Designing a minibinder against IscA

A leucine on a glycine-rich loop is the landmark of this site on the target, the bacterial iron-sulfur cluster assembly protein IscA. The site also takes in nearby strands and one face of a helix. All structures and binding effects described here are computed, not measured.

Target sequence: MALALSEAAVKQVKELQQTQNLPSTVFLRMGVKGGGCSGLSYSLEFDSEIGPHDKEFEIDGIKVVVDKKSYLYLNGTTLDYVQQGLTGGFTFVNPQAKSSCGCGTSFSA

Starting binder, with 81 residues and three helices: SHNSLFLRKLMIRNFRKAVKKGMTPKEFLRQLRKDVKALKKKYKNVFKSAPDEYNLFKRLYKEFGGDDPKAFLKYLERKLQ

Structure prediction before any mutation:
């Protein structure tokens, strides 16, 4: 089981990288943080710095970085993008999740 | 986060597409509110990008004080670069 991006998510990330003129040194950072209403929440950022506890991936031409603690939760998930009108949301599809929080970014394991 | 580089780039990209379709900032803000409400009903695990995008756009729209699409897009690009 590995970390993956859906075709829709890949398209959106690549469009952002290209249309917003992001430097080639900028990558997609995925994480899991405490503090959501279910105790854990996902994070998604553009970042350019890699620390000693980071894992690095290349997924469909996108450089992705995840710290080792976050990877314990993100391994086996897929980043997806769902369009709604003029915007949309990135969401993680995780079959291991027991519940989701109504605030949109929290889960419990 | 609430004003991350990821969020700023996503918001500007979405608004730029709306401007190409002839939408004003006011029209985009109204539709964005509806879209965020729909996402919250449909997807409990939705990443916070859409609600944060709405809140950021609303704040900057109020700060700008005008409704010209191209002028506001230029303001956003300058403000958030």
């Amino acid at each position: 089981m590995a970390l993956a991006l859906s075709e829709a998510a890949v398209k959106q990330v690549k469009e952002l990288q290209q249309t917003q003129n992001l430097p080639s040194t900028v990558f997609l950072r995925m994480g899991v943080k405490g503090g959501g209403c279910s105790g854990l929440s996902y994070s998604l950022e553009f970042d350019s710095e890699i620390g000693p506890h980071d894992k690095e991936f290349e997924i469909d031409g996108i450089k992705v970085v995840v710290d080792k603690k976050s990877y314990l939760y993100l391994n086996g998930t897929t980043l997806d993008y769902v369009q709604q009108g003029l915007t949309g949301g990135f969401t993680f599809v995780n079959p291991q999740a027991k519940s989701s929080c109504g605030c949109g970014t929290s889960f419990s394991a | 986060s609430h004003n991350s580089l990821f969020l700023r780039k996503l918001m500007i990209r979405n608004f730029r597409k709306a401007v190409k379709k002839g939408m004003t900032p006011k029209e985009f803000l109204r539709q964005l509110r509806k879209d965020v409400k729909a996402l919250k009903k449909k997807y409990k695990n939705v990443f916070k990008s859409a609600p944060d995008e709405y809140n950021l756009f609303k704040r900057l729209y109020k700060e700008f004080g005008g409704d010209d699409p191209k002028a506001f897009l230029k303001y956003l690009e300058r403000k958030l670069q």

Each round mutates the parent sequence, meaning the best binder so far. Mutated residues always belong to the binder, and the residues they touch belong to the target.

Round 1 tries L5K/D35K/L39F/N45Y. Binder Leu5 touches target Phe46, Asp35 and Leu39 meet the stretch from Gln84 to Gly88, and the Asn45 backbone hydrogen-bonds to Thr91. Is this a gain, a loss or neutral? A predicted loss, so the parent stays. The variant cannot be placed reliably on the target, and no single mutation can be blamed.

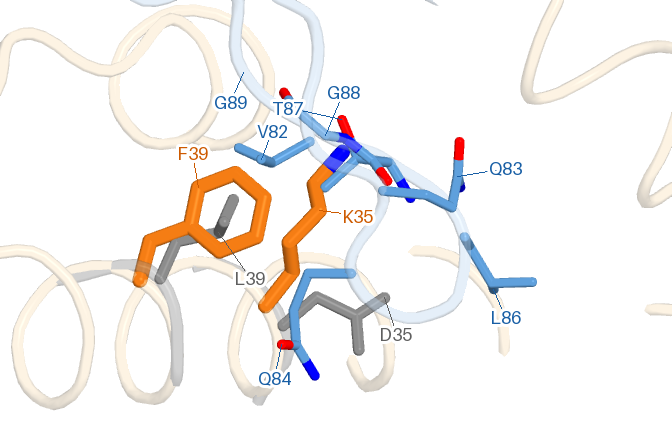
D35K and L39F, laid onto the earlier pose near target Gln84, Leu86 and Thr87, with old side chains gray, new ones orange and target residues blue. Throughout, dashed lines are the polar contacts of just the one model drawn; only those that persist from model to model count as bonds in the text.

Binder Ser1 only grazes target Glu45. Does S1D favour binding or disfavour it? Neither, the prediction suggests, and it is not kept. Asp1 just brushes target Lys33, so this terminus probably contributes little.

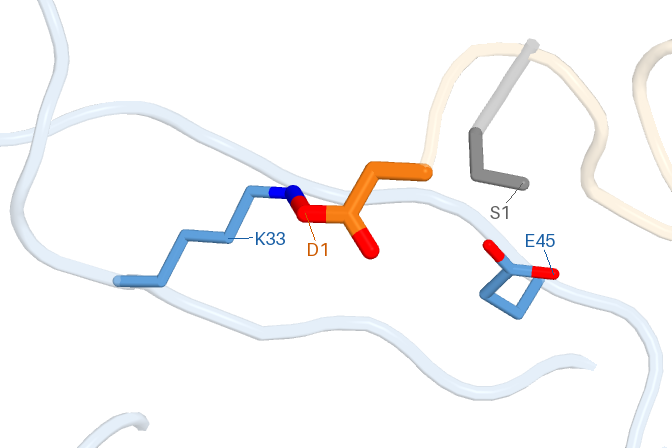
S1D beside target Lys33 and Glu45.

Phe6, in the binder's first helix, rests against target Leu16, Leu28, Leu44, Glu45, Phe46 and Phe90. Which direction does binding move with F6M? Upward, as modelled, and F6M enters the parent sequence. Met6 gives up Leu16 and Leu28 but holds the rest. A flexible chain may fit this largely hydrophobic patch more comfortably than a rigid ring.

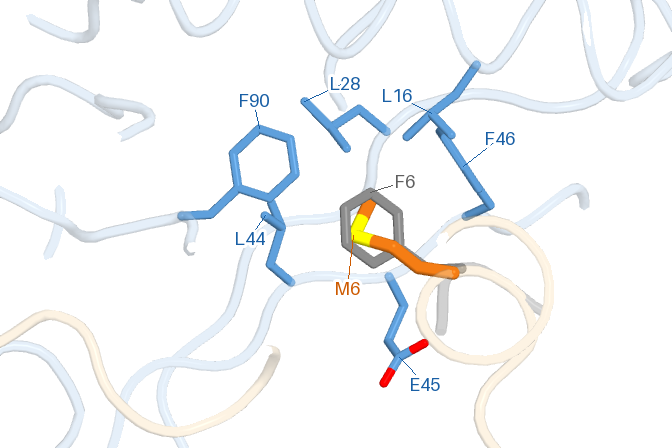
F6M among target Leu16, Leu28, Leu44, Phe46 and Phe90.

Leu39, in the binder's second helix, lies against target Gln84 and Gly88. Does L39A count as gain, loss or neutral? A computed loss, so leucine stays. Ala39 reaches only Gln84, the binder shifts, and its Leu5, Met23 and Tyr43 lose their packing. Leucine's bulk probably helps seat the helix.

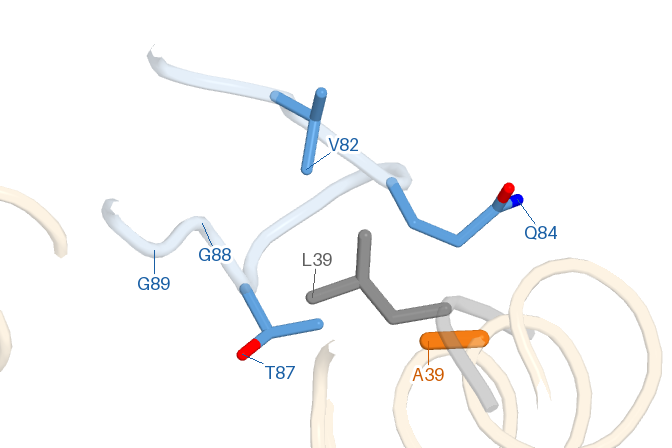
L39A near target Val82, Gln84 and Gly88.

Binder Asp35, a turn away, touches target Gln84 and Gly85 and hydrogen-bonds to the Leu86 backbone. Does D35T help binding or hinder it? Neither appreciably, by prediction, and the parent stands. Thr35 meets Gln84, Thr87 and Gly88 and hydrogen-bonds to Thr87, apparently an even trade.

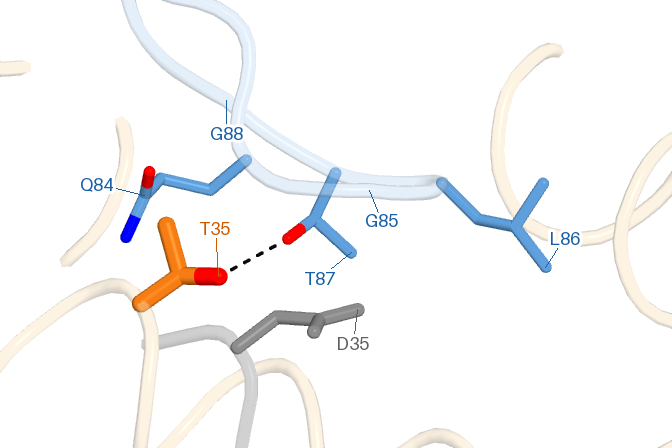
D35T alongside target Gln84 through Gly88.

Lys44, at the start of the binder's third helix, has no lasting target contact. Which way does binding go with K44P? Upward in the prediction, and the mutation is carried forward. Pro44 only skims target Gly102, Cys103 and Gly104, which hardly explains the gain. Proline often suits a helix start and may steady the backbone.

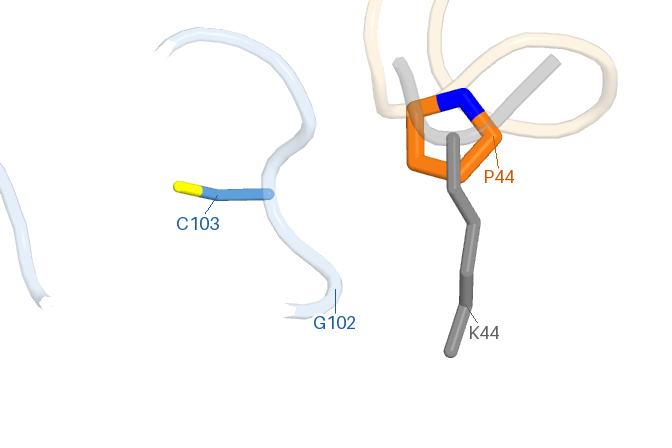
K44P near target Gly102 and Cys103.

Round 7 brings K17Y/V46T/F47T/E53S. Binder Lys17 forms a salt bridge with target Glu15, Val46 touches Gly89, Phe47 meets Ser43, Leu44 and Phe90, and Glu53 hydrogen-bonds to Thr87. Gain, loss or neutral? A large predicted loss, and the set is dropped. Both threonines make hydrogen bonds and Tyr17 finds target Leu86, but the salt bridge and the Glu53 bond vanish. Those losses may matter, though neither is tested alone.

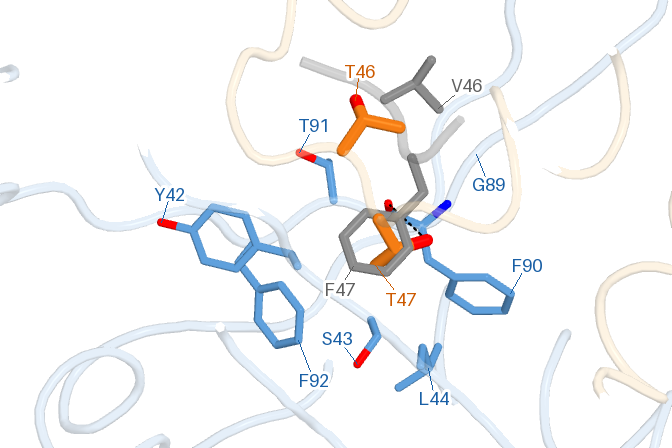
F47T and V46T with target Tyr42, Leu44, Phe90 and Thr91.

In the parent, Leu5 contacts target Leu22 and Phe46, Phe28 covers Leu86, and Val46 and Phe47 lie by Gly89 and Phe90. Does L5W/F28V/V46W/F47V favour binding or disfavour it? It is predicted to disfavour it strongly and is discarded. No dependable bound arrangement emerges. Resizing so many hydrophobic side chains may upset the fit or the fold.

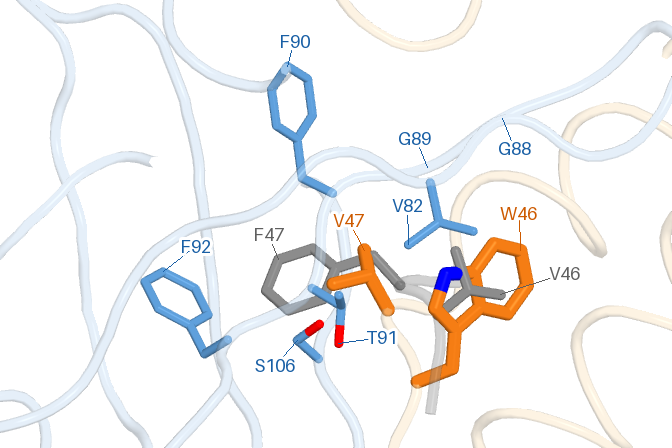
V46W and F47V with target Val82, Gly89, Phe90 and Thr91.

Round 9 applies M6F/K9L/V46I/R59K. Binder Met6 occupies the patch around target Phe46, Lys9 touches Gln20 and Leu22 and hydrogen-bonds to the Gln20 backbone, Val46 meets Gly89, and Arg59 has no steady partner. Where does binding move? Downward, as computed, leaving the parent unchanged. Phe6 regains target Leu16 and Leu28, Leu9 trades the hydrogen bond for Phe46 contact, and Ile46 adds a backbone bond to Gly104. Round 3 makes the returning phenylalanine a plausible cause.

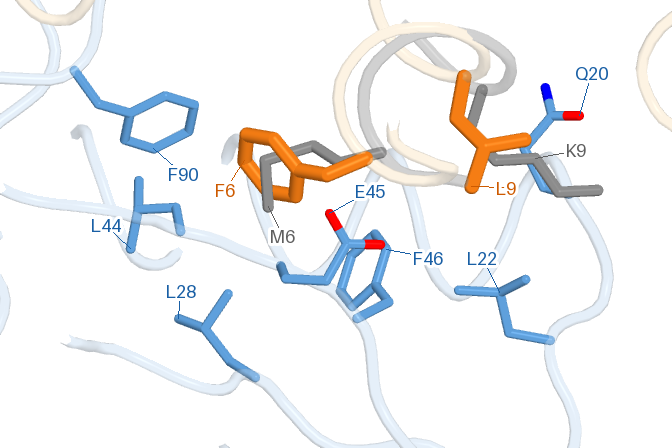
M6F and K9L near target Gln20, Leu22, Leu28 and Phe46.

Met23, in a binder loop, leans on target Leu86. Is M23I a gain, a loss or neutral? Neutral in the model, and not adopted. Ile23 also touches Leu86, suggesting that either hydrophobic side chain serves.

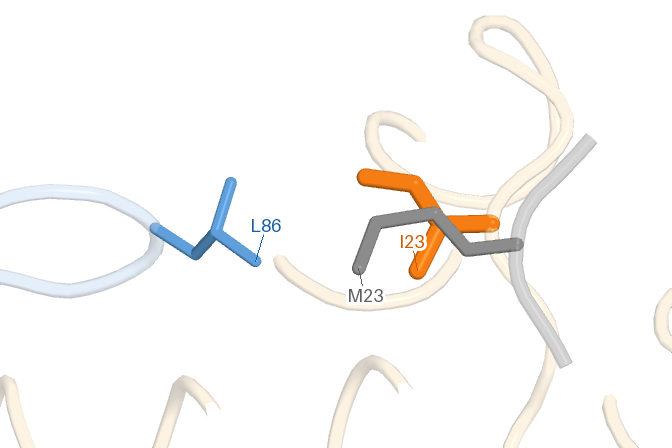
M23I beside target Leu86.

Binder Gln31 meets the same target leucine from the second helix. Does Q31M favour binding or work against it? It is predicted to work against it, so glutamine remains. Met31 still touches Leu86, and the contacts offer no clear explanation.

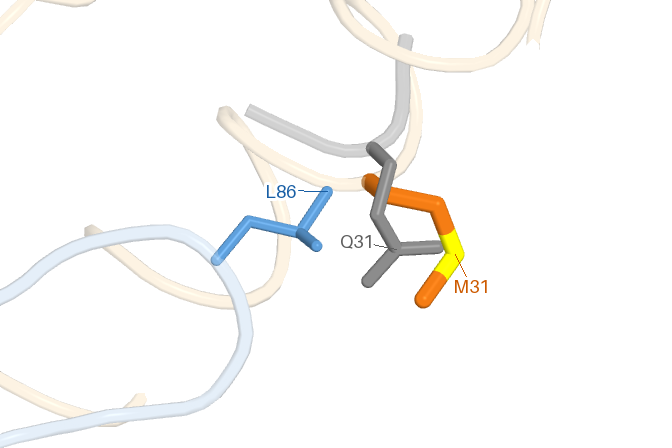
Q31M beside target Leu86.

Round 12 combines K9L/L29S/F47Y/P51A. Binder Lys9 sits on target Gln20 and Leu22, Phe47 touches Ser43, Leu44 and Phe90 and pairs backbones with Phe90, and Leu29 and Pro51 lack steady contacts. Which direction does binding take? Upward, by prediction, giving a new parent sequence. Leu9 spans target Gln20, Leu22 and Phe46, binder Val46 gains Val82, and Ser29, Tyr47 and Ala51 have no stable target partner. Leu9 may extend the hydrophobic contact, but it also appears in the losing round 9 and cannot be credited alone.

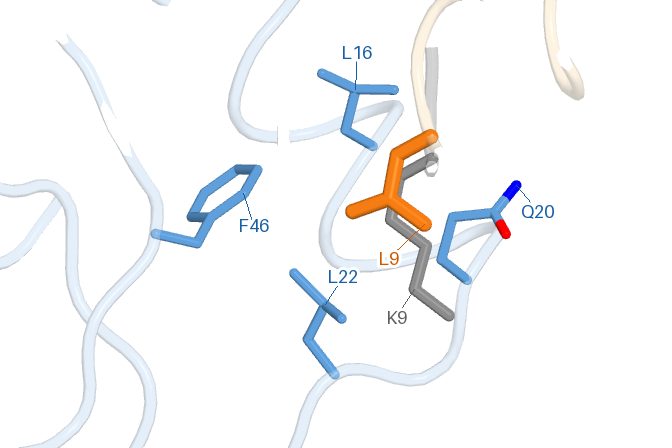
K9L among target Leu16, Gln20, Leu22 and Phe46.

Binder Met6 now touches target Leu44, Glu45 and Phe46, with a backbone hydrogen bond to Glu45. Is M6F alone a gain, a loss or neutral? A modelled loss, so methionine is retained. Phe6 keeps those contacts and adds Leu16, Leu28 and Phe90. In line with round 3, the ring may crowd the patch despite touching more of it.

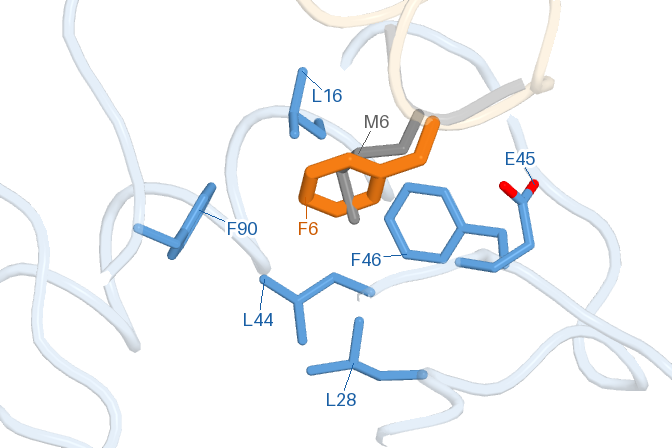
M6F among target Leu16, Leu28, Glu45, Phe46 and Phe90.

Round 14 introduces S4G/R13P/N14M/E53Q. Binder Ser4 hydrogen-bonds to target Glu45, while Arg13 bonds to Gln12, pairs with Glu15 and touches Leu16. Binder Asn14 grazes Leu86 and Thr87, and Glu53 bonds to Thr87. Is binding favoured or disfavoured? Strongly disfavoured in the prediction, and the parent holds. The binder shifts, Gly4 disengages and Pro13 makes only glancing contacts, although Met14 and Gln53 both reach Thr87. Proline is a likely contributor, since it removes the salt bridge and can break a helix from within.

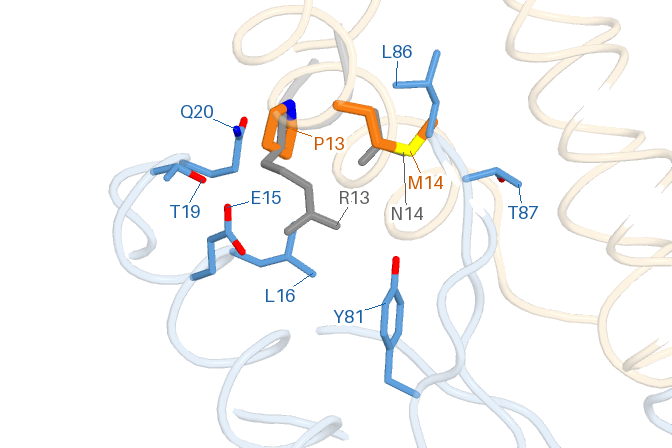
R13P and N14M near target Glu15, Leu16, Leu86 and Thr87.

Asn14, in the binder's first helix, lies just within reach of target Leu86 and Thr87. Which way does N14Q move binding? Downward, as predicted, and it is set aside. Gln14 also brushes Tyr81 and Gly88, while the binder's Leu5 backbone loses its bond to target Glu45. The longer side chain may nudge the helix.

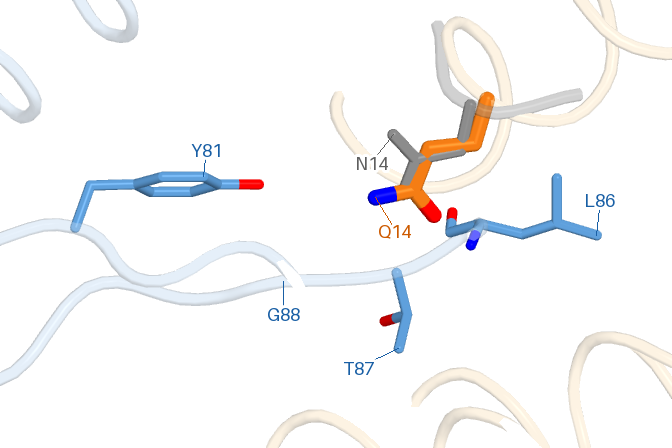
N14Q near target Tyr81, Leu86, Thr87 and Gly88.

Binder Asn45, in the third helix, has only faint contact with target Thr91. Is N45K a gain, a loss or neutral? It is computed to be neutral and is not kept. Lys45 is just as loosely engaged, which probably explains the indifference.

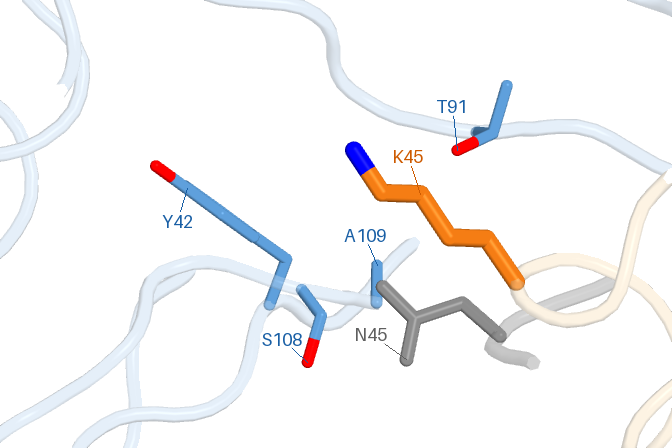
N45K near target Tyr42, Thr91, Ser108 and Ala109.

Round 17 makes M23V/D35Q/N45F/V46Q. Binder Met23 and Asp35 hold the target's Leu86 loop, Asn45 grazes Thr91, and Val46 lies across Val82, Gly89 and Thr91. Does this favour binding or disfavour it? It heavily disfavours predicted binding, and the parent stays. Val23 keeps Leu86, Gln35 bonds to Thr87 and Gly88, and Phe45 settles near Tyr42 and Phe90, but Gln46 retains only Thr91. The binder shifts and loses the bond from its Leu5 to target Glu45, so the new contacts may come at the expense of its overall seating.

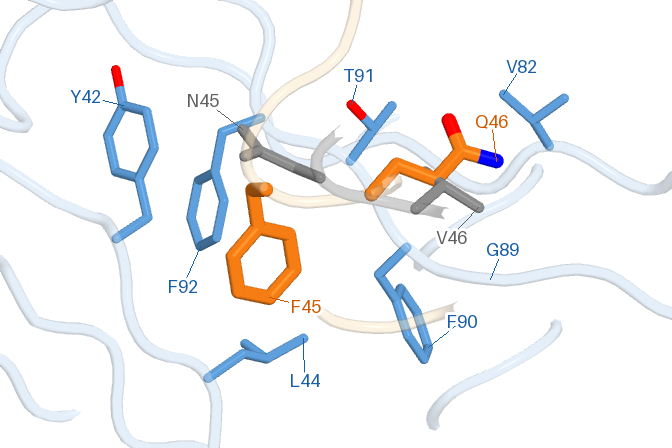
N45F and V46Q with target Tyr42, Val82, Phe90 and Thr91.

The best design is the one from round 12, carrying F6M/K9L/L29S/K44P/F47Y/P51A. It is predicted to bind far better than the start, with a confidently modelled interface.

Final sequence: SHNSLMLRLLMIRNFRKAVKKGMTPKEFSRQLRKDVKALKKKYPNVYKSAADEYNLFKRLYKEFGGDDPKAFLKYLERKLQ

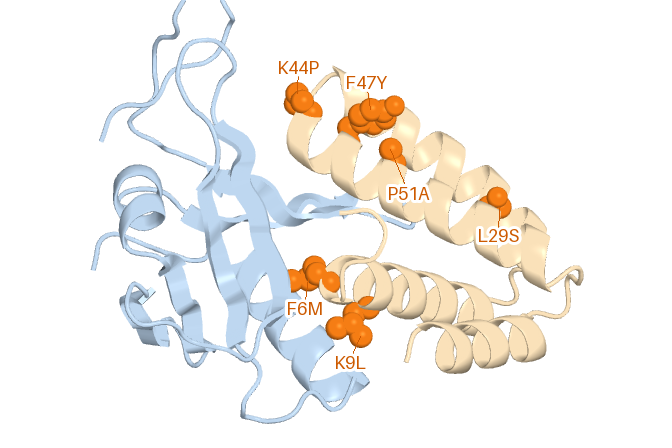
The final complex, with the target pale blue, the binder pale orange and side chains that differ from the start as orange spheres.

The predictions favour a first helix that lays Leu5, Met6, Leu9 and Leu10 over the target's hydrophobic surface at Leu16, Leu22, Leu44 and Phe46, with methionine preferred to phenylalanine at position 6. Polar contacts frame this patch: binder Arg13 and Lys17 pair with target Glu15, while Ser4 and the adjoining backbone bond to target Glu45.

Around target Leu86, the favoured binder offers Phe28, methionine or isoleucine at 23, glutamine over methionine at 31, and a small hydrogen-bonding residue, aspartate or threonine, at 35. It keeps bulky Leu39 against target Gln84, Val46 against Val82 and Glu53 bonded to Thr87, and starts its third helix with Pro44. Several of these roles rest only on modelled contacts and combined mutations. The predictions argue against alanine at 39 and glutamine at 14 and, less certainly, against proline within the first helix or giving up the salt bridges to target Glu15.